The site on this tRNA methyltransferase from Parageobacillus caldoxylosilyticus poses a problem of mixed chemistry. Its helices expose aromatic rings and aliphatic side chains among lysines and acids, so a binder has to cover greasy surface without stranding a charge or crowding it against its own kind.

The target sequence is: MNFYQQLVQQKLKTITPEELVSYSHDYNIPLTVEQAKKILHIARTNKINVFDPQERKKWVKELAKITSPQVAKKANELFLKFVNKK

The starting binder, a nanobody, is: QVQLQESGGGLVQPGGSLRLSCAASGSMPRPLIMGWYRQTPGNQRELVATIFDSHVYAYADSLKGRFTISRENAENTVYLQMNSLKPEDTAIYYCKYLVLGDSNELVDYWGQGTQVTVSS

Predicted structure:
Amino acid sequence: MNFYQQLVQQKLKTITPEELVSYSHDYNIPLTVEQAKKILHIARTNKINVFDPQERKKWVKELAKITSPQVAKKANELFLKFVNKK
Amino acid sequence: QVQLQESGGGLVQPGGSLRLSCAASGSMPRPLIMGWYRQTPGNQRELVATIFDSHVYAYADSLKGRFTISRENAENTVYLQMNSLKPEDTAIYYCKYLVLGDSNELVDYWGQGTQVTVSS
Repeated sequence: MNFYQQLVQQKLKTITPEELVSYSHDYNIPLTVEQAKKILHIARTNKINVFDPQERKKWVKELAKITSPQVAKKANELFLKFVNKK
Repeated sequence: QVQLQESGGGLVQPGGSLRLSCAASGSMPRPLIMGWYRQTPGNQRELVATIFDSHVYAYADSLKGRFTISRENAENTVYLQMNSLKPEDTAIYYCKYLVLGDSNELVDYWGQGTQVTVSS
């Protein structure tokens, strides 16, 4: 697991809906606090491994239902750039 | 154009401590991630520590808890506290900031480097 994956893993455990909204706006990904609450609830309840490609595909579909296909695609692309950064 | 500058390097005896800092010249958005790398002659730069915020950070396994990274958000400054220094820690230390660009690209800014020398 590289350093960027370690940072994502740590932040996913502790991030609040308000923090998620703040970061998403910094990345030009529009989220509401209510959407962020749903996202974090599902992610933590289902214990999704976002680093596994098959589990991530299912997660992206859930994200698209909560937000939109466009938002979900953008978030997934940015996530992959981030975790693959050397 | 934004440039990063490290400070706090120098010559220190084994067992000593140094505190490195890094600051940006010019205005830039708050960096997403800040980090420290080091390099010895003939080798690739290696990651020492990286920080997202005061609760989310990571270190290279080889540091054995001797180094502490921190960041100050108001001035976009990153610090590296280095304790119990060993001759093996002798290297040029570089800071790196990761910034989200206007087109959602991830942009690296590198510092100029500061020499840390640990000798008896």

Numbering is sequential along each chain and follows no antibody scheme. Every structure and outcome here is a prediction, with no measured affinity behind it. Each design is compared with the incumbent, the best binder so far.

## Design 1: D53G

D53G makes for a better predicted binder and becomes the incumbent. In CDR2, the aspartate forms a salt bridge with target K11 but sits near the target's negative E19. Glycine only grazes both. The pose shifts, and binder R30 gains a hydrogen bond to target S22. Relieving the repulsion, or freeing the backbone, may outweigh the lost bridge.

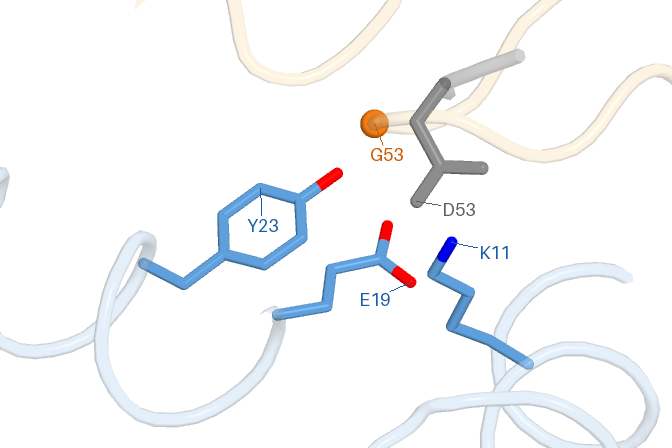
D53G near target K11, E19 and Y23, with the old binder overlaid on the new pose, the old side chain gray, the new one orange and target residues blue. Dashes in these pictures mark polar contacts in a single prediction; the text goes by what most predictions agree on, which may be fewer bonds.

## Design 2: R30L, H55T, L106Q

With R30L, H55T and L106Q, predicted affinity worsens sharply, and no reliable complex emerges. Leucine cannot reproduce R30's polar bonds to target S22 and D26, threonine replaces a histidine lying against target T14, and glutamine puts an amide by target F82. Any of these could be responsible.

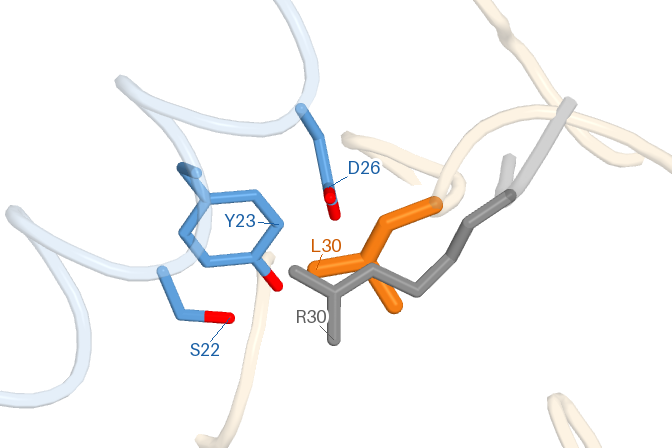
R30L beside target S22, Y23 and D26.

## Design 3: R30Y, L32S, F52I

If R30Y, L32S and F52I go in, the target is expected to find a far looser partner. The binding mode becomes uncertain. Besides altering R30, this design removes a leucine that covers target Y23, Y27 and F82, and a ring that meets target L7, K11 and F82. Lost hydrophobic cover is a plausible cost.

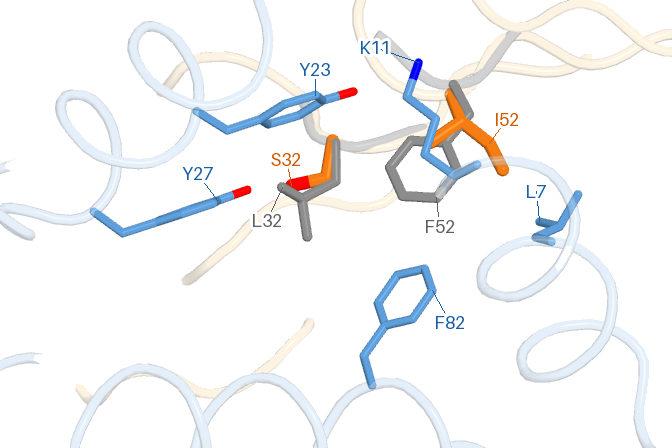
F52I and L32S, overlaid on the incumbent's pose, near target L7, K11, Y23, Y27 and F82.

## Design 4: P29F, L32I

Should P29F and L32I be made in CDR1, predicted recognition deteriorates. Neither residue at 29 touches the target consistently. Isoleucine at 32 keeps target Y27 and F82 but loses Y23. Its different branching may fit poorly, though removing the proline could also unsettle the loop.

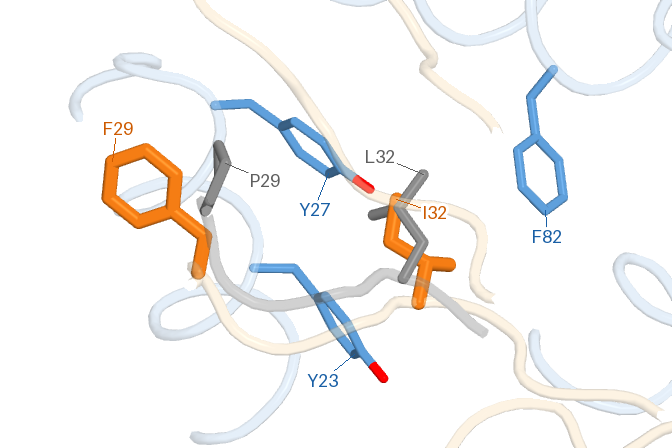
L32I and P29F, with target Y23, Y27 and F82.

## Design 5: P31V, H55D, Y57I

The P31V, H55D, Y57I variant may well bind more tightly in the prediction, and it takes over as incumbent. D55 turns simple contact with target T14 into a hydrogen bond and restores a salt bridge to target K11. Position 31 makes no lasting contact either way, and I57 gives up the tyrosine's hold on target L7 and Q10. The aspartate is an appealing explanation, but it is never tested alone.

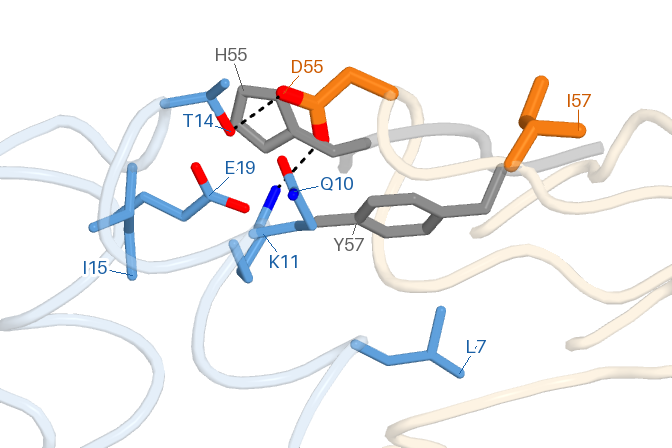
H55D and Y57I near target L7, Q10, K11, T14 and E19.

## Design 6: L32I, F52L, V107E

Computed affinity following L32I, F52L and V107E turns out much lower. Residue 32 trades target Y23 for F82, while L52 keeps target L7 and K11 but no longer reaches V8. Position 107 stays off the interface. Binder R30 also loses its bonds to the target's S22 and D26 side chains, suggesting a disturbed CDR1.

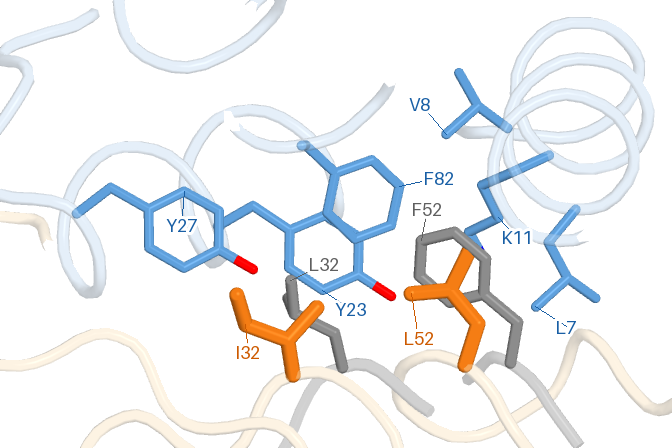
F52L and L32I among target L7, V8, K11, Y23, Y27 and F82.

## Design 7: L106V

L106V makes for a worse predicted binder. This CDR3 leucine lies across target K81, F82 and K85, and valine loses K81. Lysine's long hydrocarbon stem is useful packing surface, and the shorter side chain probably covers too little of it.

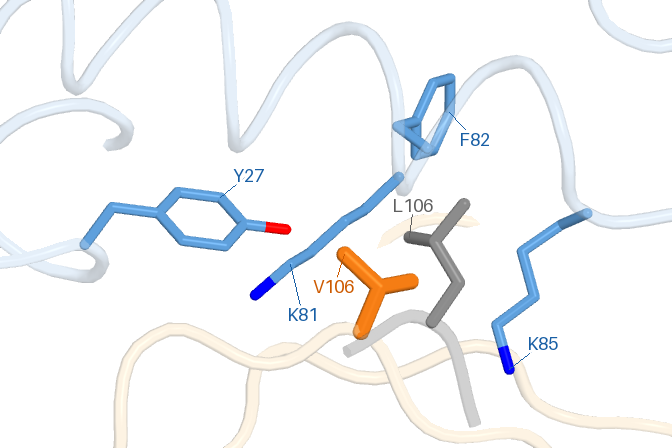
L106V against target K81, F82 and K85.

## Design 8: T50V

With T50V, modelled affinity worsens. Swapping a hydroxyl for a methyl in CDR2 keeps the contact with target F3 and adds L7, which does not explain the decline. The cost may lie farther off, where binder R30 lets go of target S22, Y23 and the D26 carboxylate.

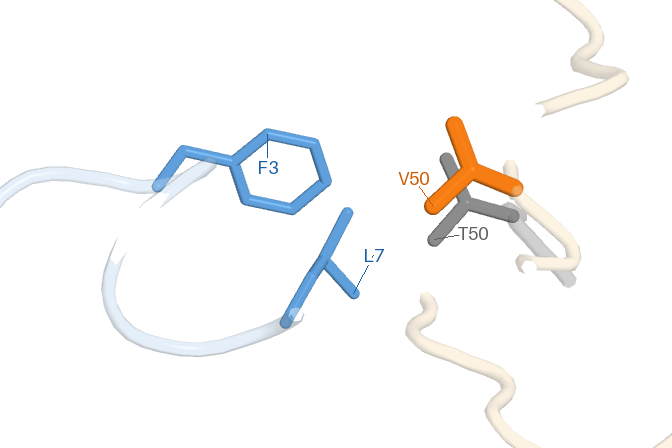
T50V beside target F3 and L7.

## Design 9: S54R, V56I

If S54R and V56I are introduced, the target is predicted to find a much looser partner, with no dependable docking. S54 has no persistent contact, while V56 rests against target Q10 and K11. Both replacements add bulk, and the arginine brings positive charge to the loop that binds K11. Either could disrupt it.

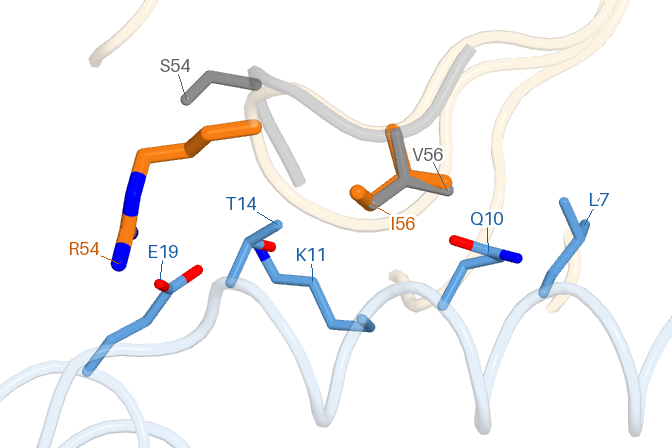
V56I and S54R, overlaid on the incumbent's pose, near target L7, Q10, K11, T14 and E19.

## Design 10: L32V

Should L32V be made, computed recognition deteriorates. Valine touches target Y27 in place of Y23, and neighboring binder R30 loses its hold on target S22 and Y23. As with isoleucine, a branch close to the backbone seems to suit this aromatic patch less well than leucine's shape.

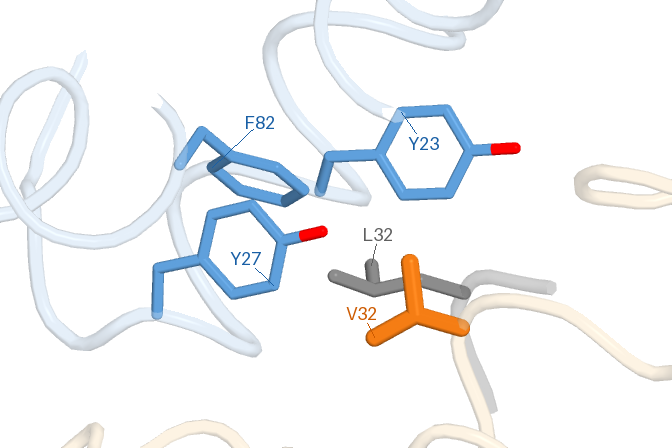
L32V facing target Y23, Y27 and F82.

## Design 11: P29F, A58G, L106V

The P29F, A58G, L106V variant is expected to bind far less tightly. F29 again finds no stable partner, G58 nearly loses the alanine's contact with target F3, and V106 falls short of target K81. L106V is already unfavorable alone, and the other substitutions may compound it.

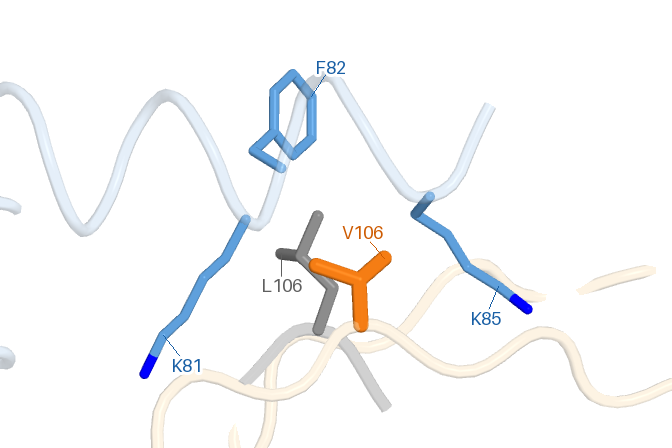
L106V with target K81, F82 and K85.

## Design 12: I33L, L100F

Predicted affinity following I33L and L100F turns out higher, and both carry forward. In CDR1, L33 keeps target L7 but releases Y4. In CDR3, F100 retains target Y27 and L78 and extends to K81, while binder L32 and F52 regain target F82. The broad ring may fill this hydrophobic patch better, though the two substitutions cannot be separated.

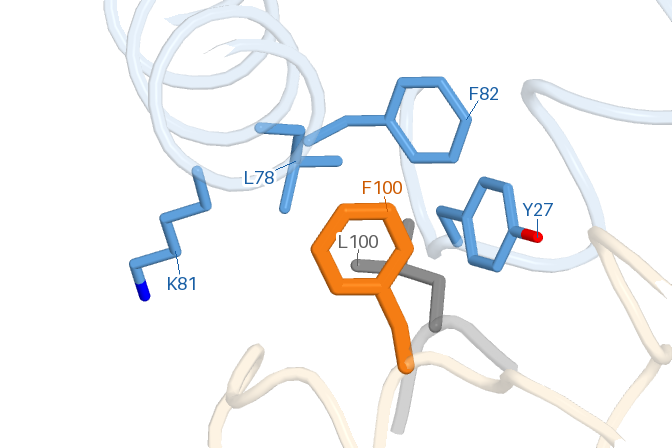
L100F among target Y27, L78, K81 and F82.

## Design 13: L32F, F52N

L32F with F52N makes for a far worse predicted binder, whose placement is unresolved. Phenylalanine may crowd the space leucine occupies by target Y27 and F82. Asparagine, small and polar, is an unlikely substitute for a ring spanning target L7, V8, K11 and F82.

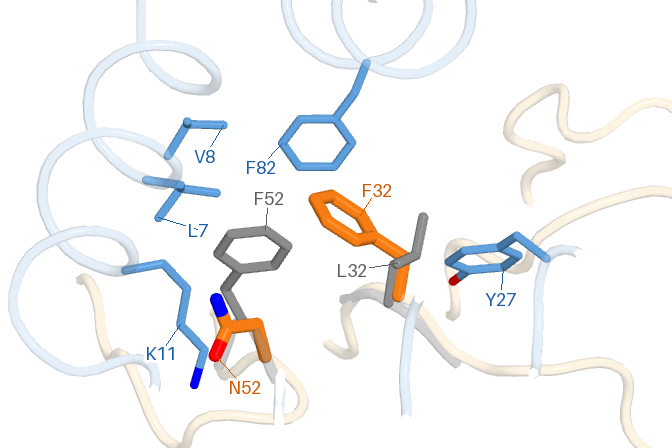
F52N and L32F, overlaid on the incumbent's pose, near target L7, V8, K11, Y27 and F82.

## Design 14: S54R

With S54R alone, computed affinity worsens. Serine skims target K11, E19 and Y23. Arginine only brushes S22 and Y23, forming no salt bridge with E19, and binder R30 loses its bonds to the target's S22 and D26 side chains. The two long cations may compete for the same area.

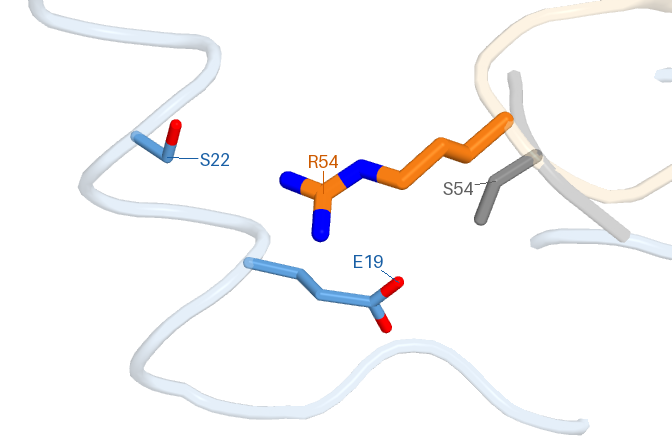
S54R near target E19 and S22.

## Design 15: R30Q

If R30Q is engineered in, the target is predicted to find a tighter partner, which becomes the incumbent. Glutamine gives up the salt bridge with target D26 but keeps the S22 hydrogen bond and contact with Y23 and D26. New backbone hydrogen bonds link Q30 to target D26 and Y27, and binder V31 to target Y23. A shorter polar side chain apparently lets CDR1 settle closer.

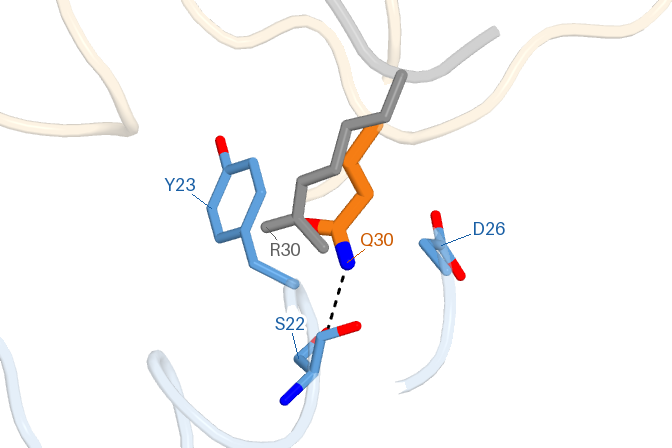
R30Q beside target S22, Y23 and D26.

## Design 16: P29L, S54L, L98F

Should P29L, S54L and L98F be made, predicted recognition deteriorates badly, leaving no trustworthy arrangement. P29 now rests on target Y27, S54 sits at the fringe of target K11 and E19, and L98 meets target F82 and K85. Larger hydrophobic groups may not fit, but the culprit is unknown.

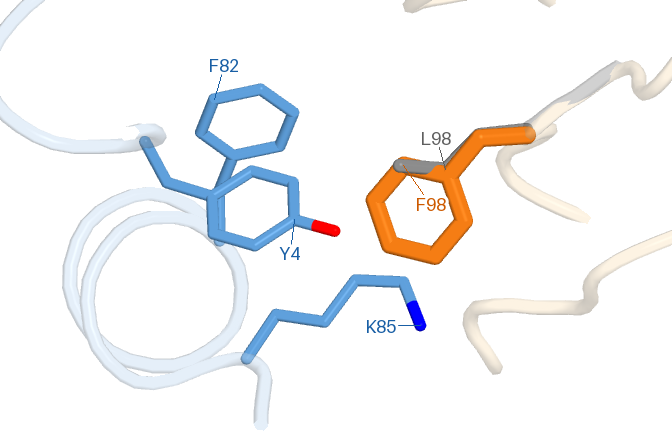
L98F, overlaid on the incumbent's pose, near target Y4, F82 and K85.

## What this target wants

Design 15 is the best overall, with a confidently modelled interface and a predicted large advantage over the start. It carries R30Q, P31V, I33L, D53G, H55D, Y57I and L100F.

Its sequence is: QVQLQESGGGLVQPGGSLRLSCAASGSMPQVLLMGWYRQTPGNQRELVATIFGSDVIAYADSLKGRFTISRENAENTVYLQMNSLKPEDTAIYYCKYLVFGDSNELVDYWGQGTQVTVSS

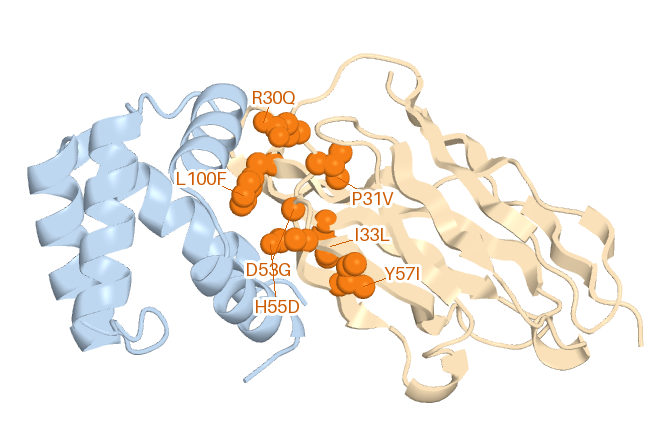
The final complex, with the target pale blue, the binder pale orange and side chains that differ from the start as orange spheres.

The predictions favor closely fitted hydrophobic side chains: binder L32 against target Y23 and Y27, F52 across target L7, V8, K11 and F82, F100 at target Y27 and L78, and L98 and L106 over target F82 and K85. Among these, only the leucines at 32 and 106 are supported by single substitutions.

Around that core, they favor glutamine at binder position 30, hydrogen bonding to target S22, and glycine at 53. The best design also pairs binder D55 with target K11 and D108 with target K85, although D55 remains near the target's acidic E19.

They disfavor valine at binder positions 32, 50 and 106, arginine at 54, and every tested combination that replaces F52. A salt bridge is not automatically worth keeping here: at both 30 and 53, a neutral residue is predicted to bind better.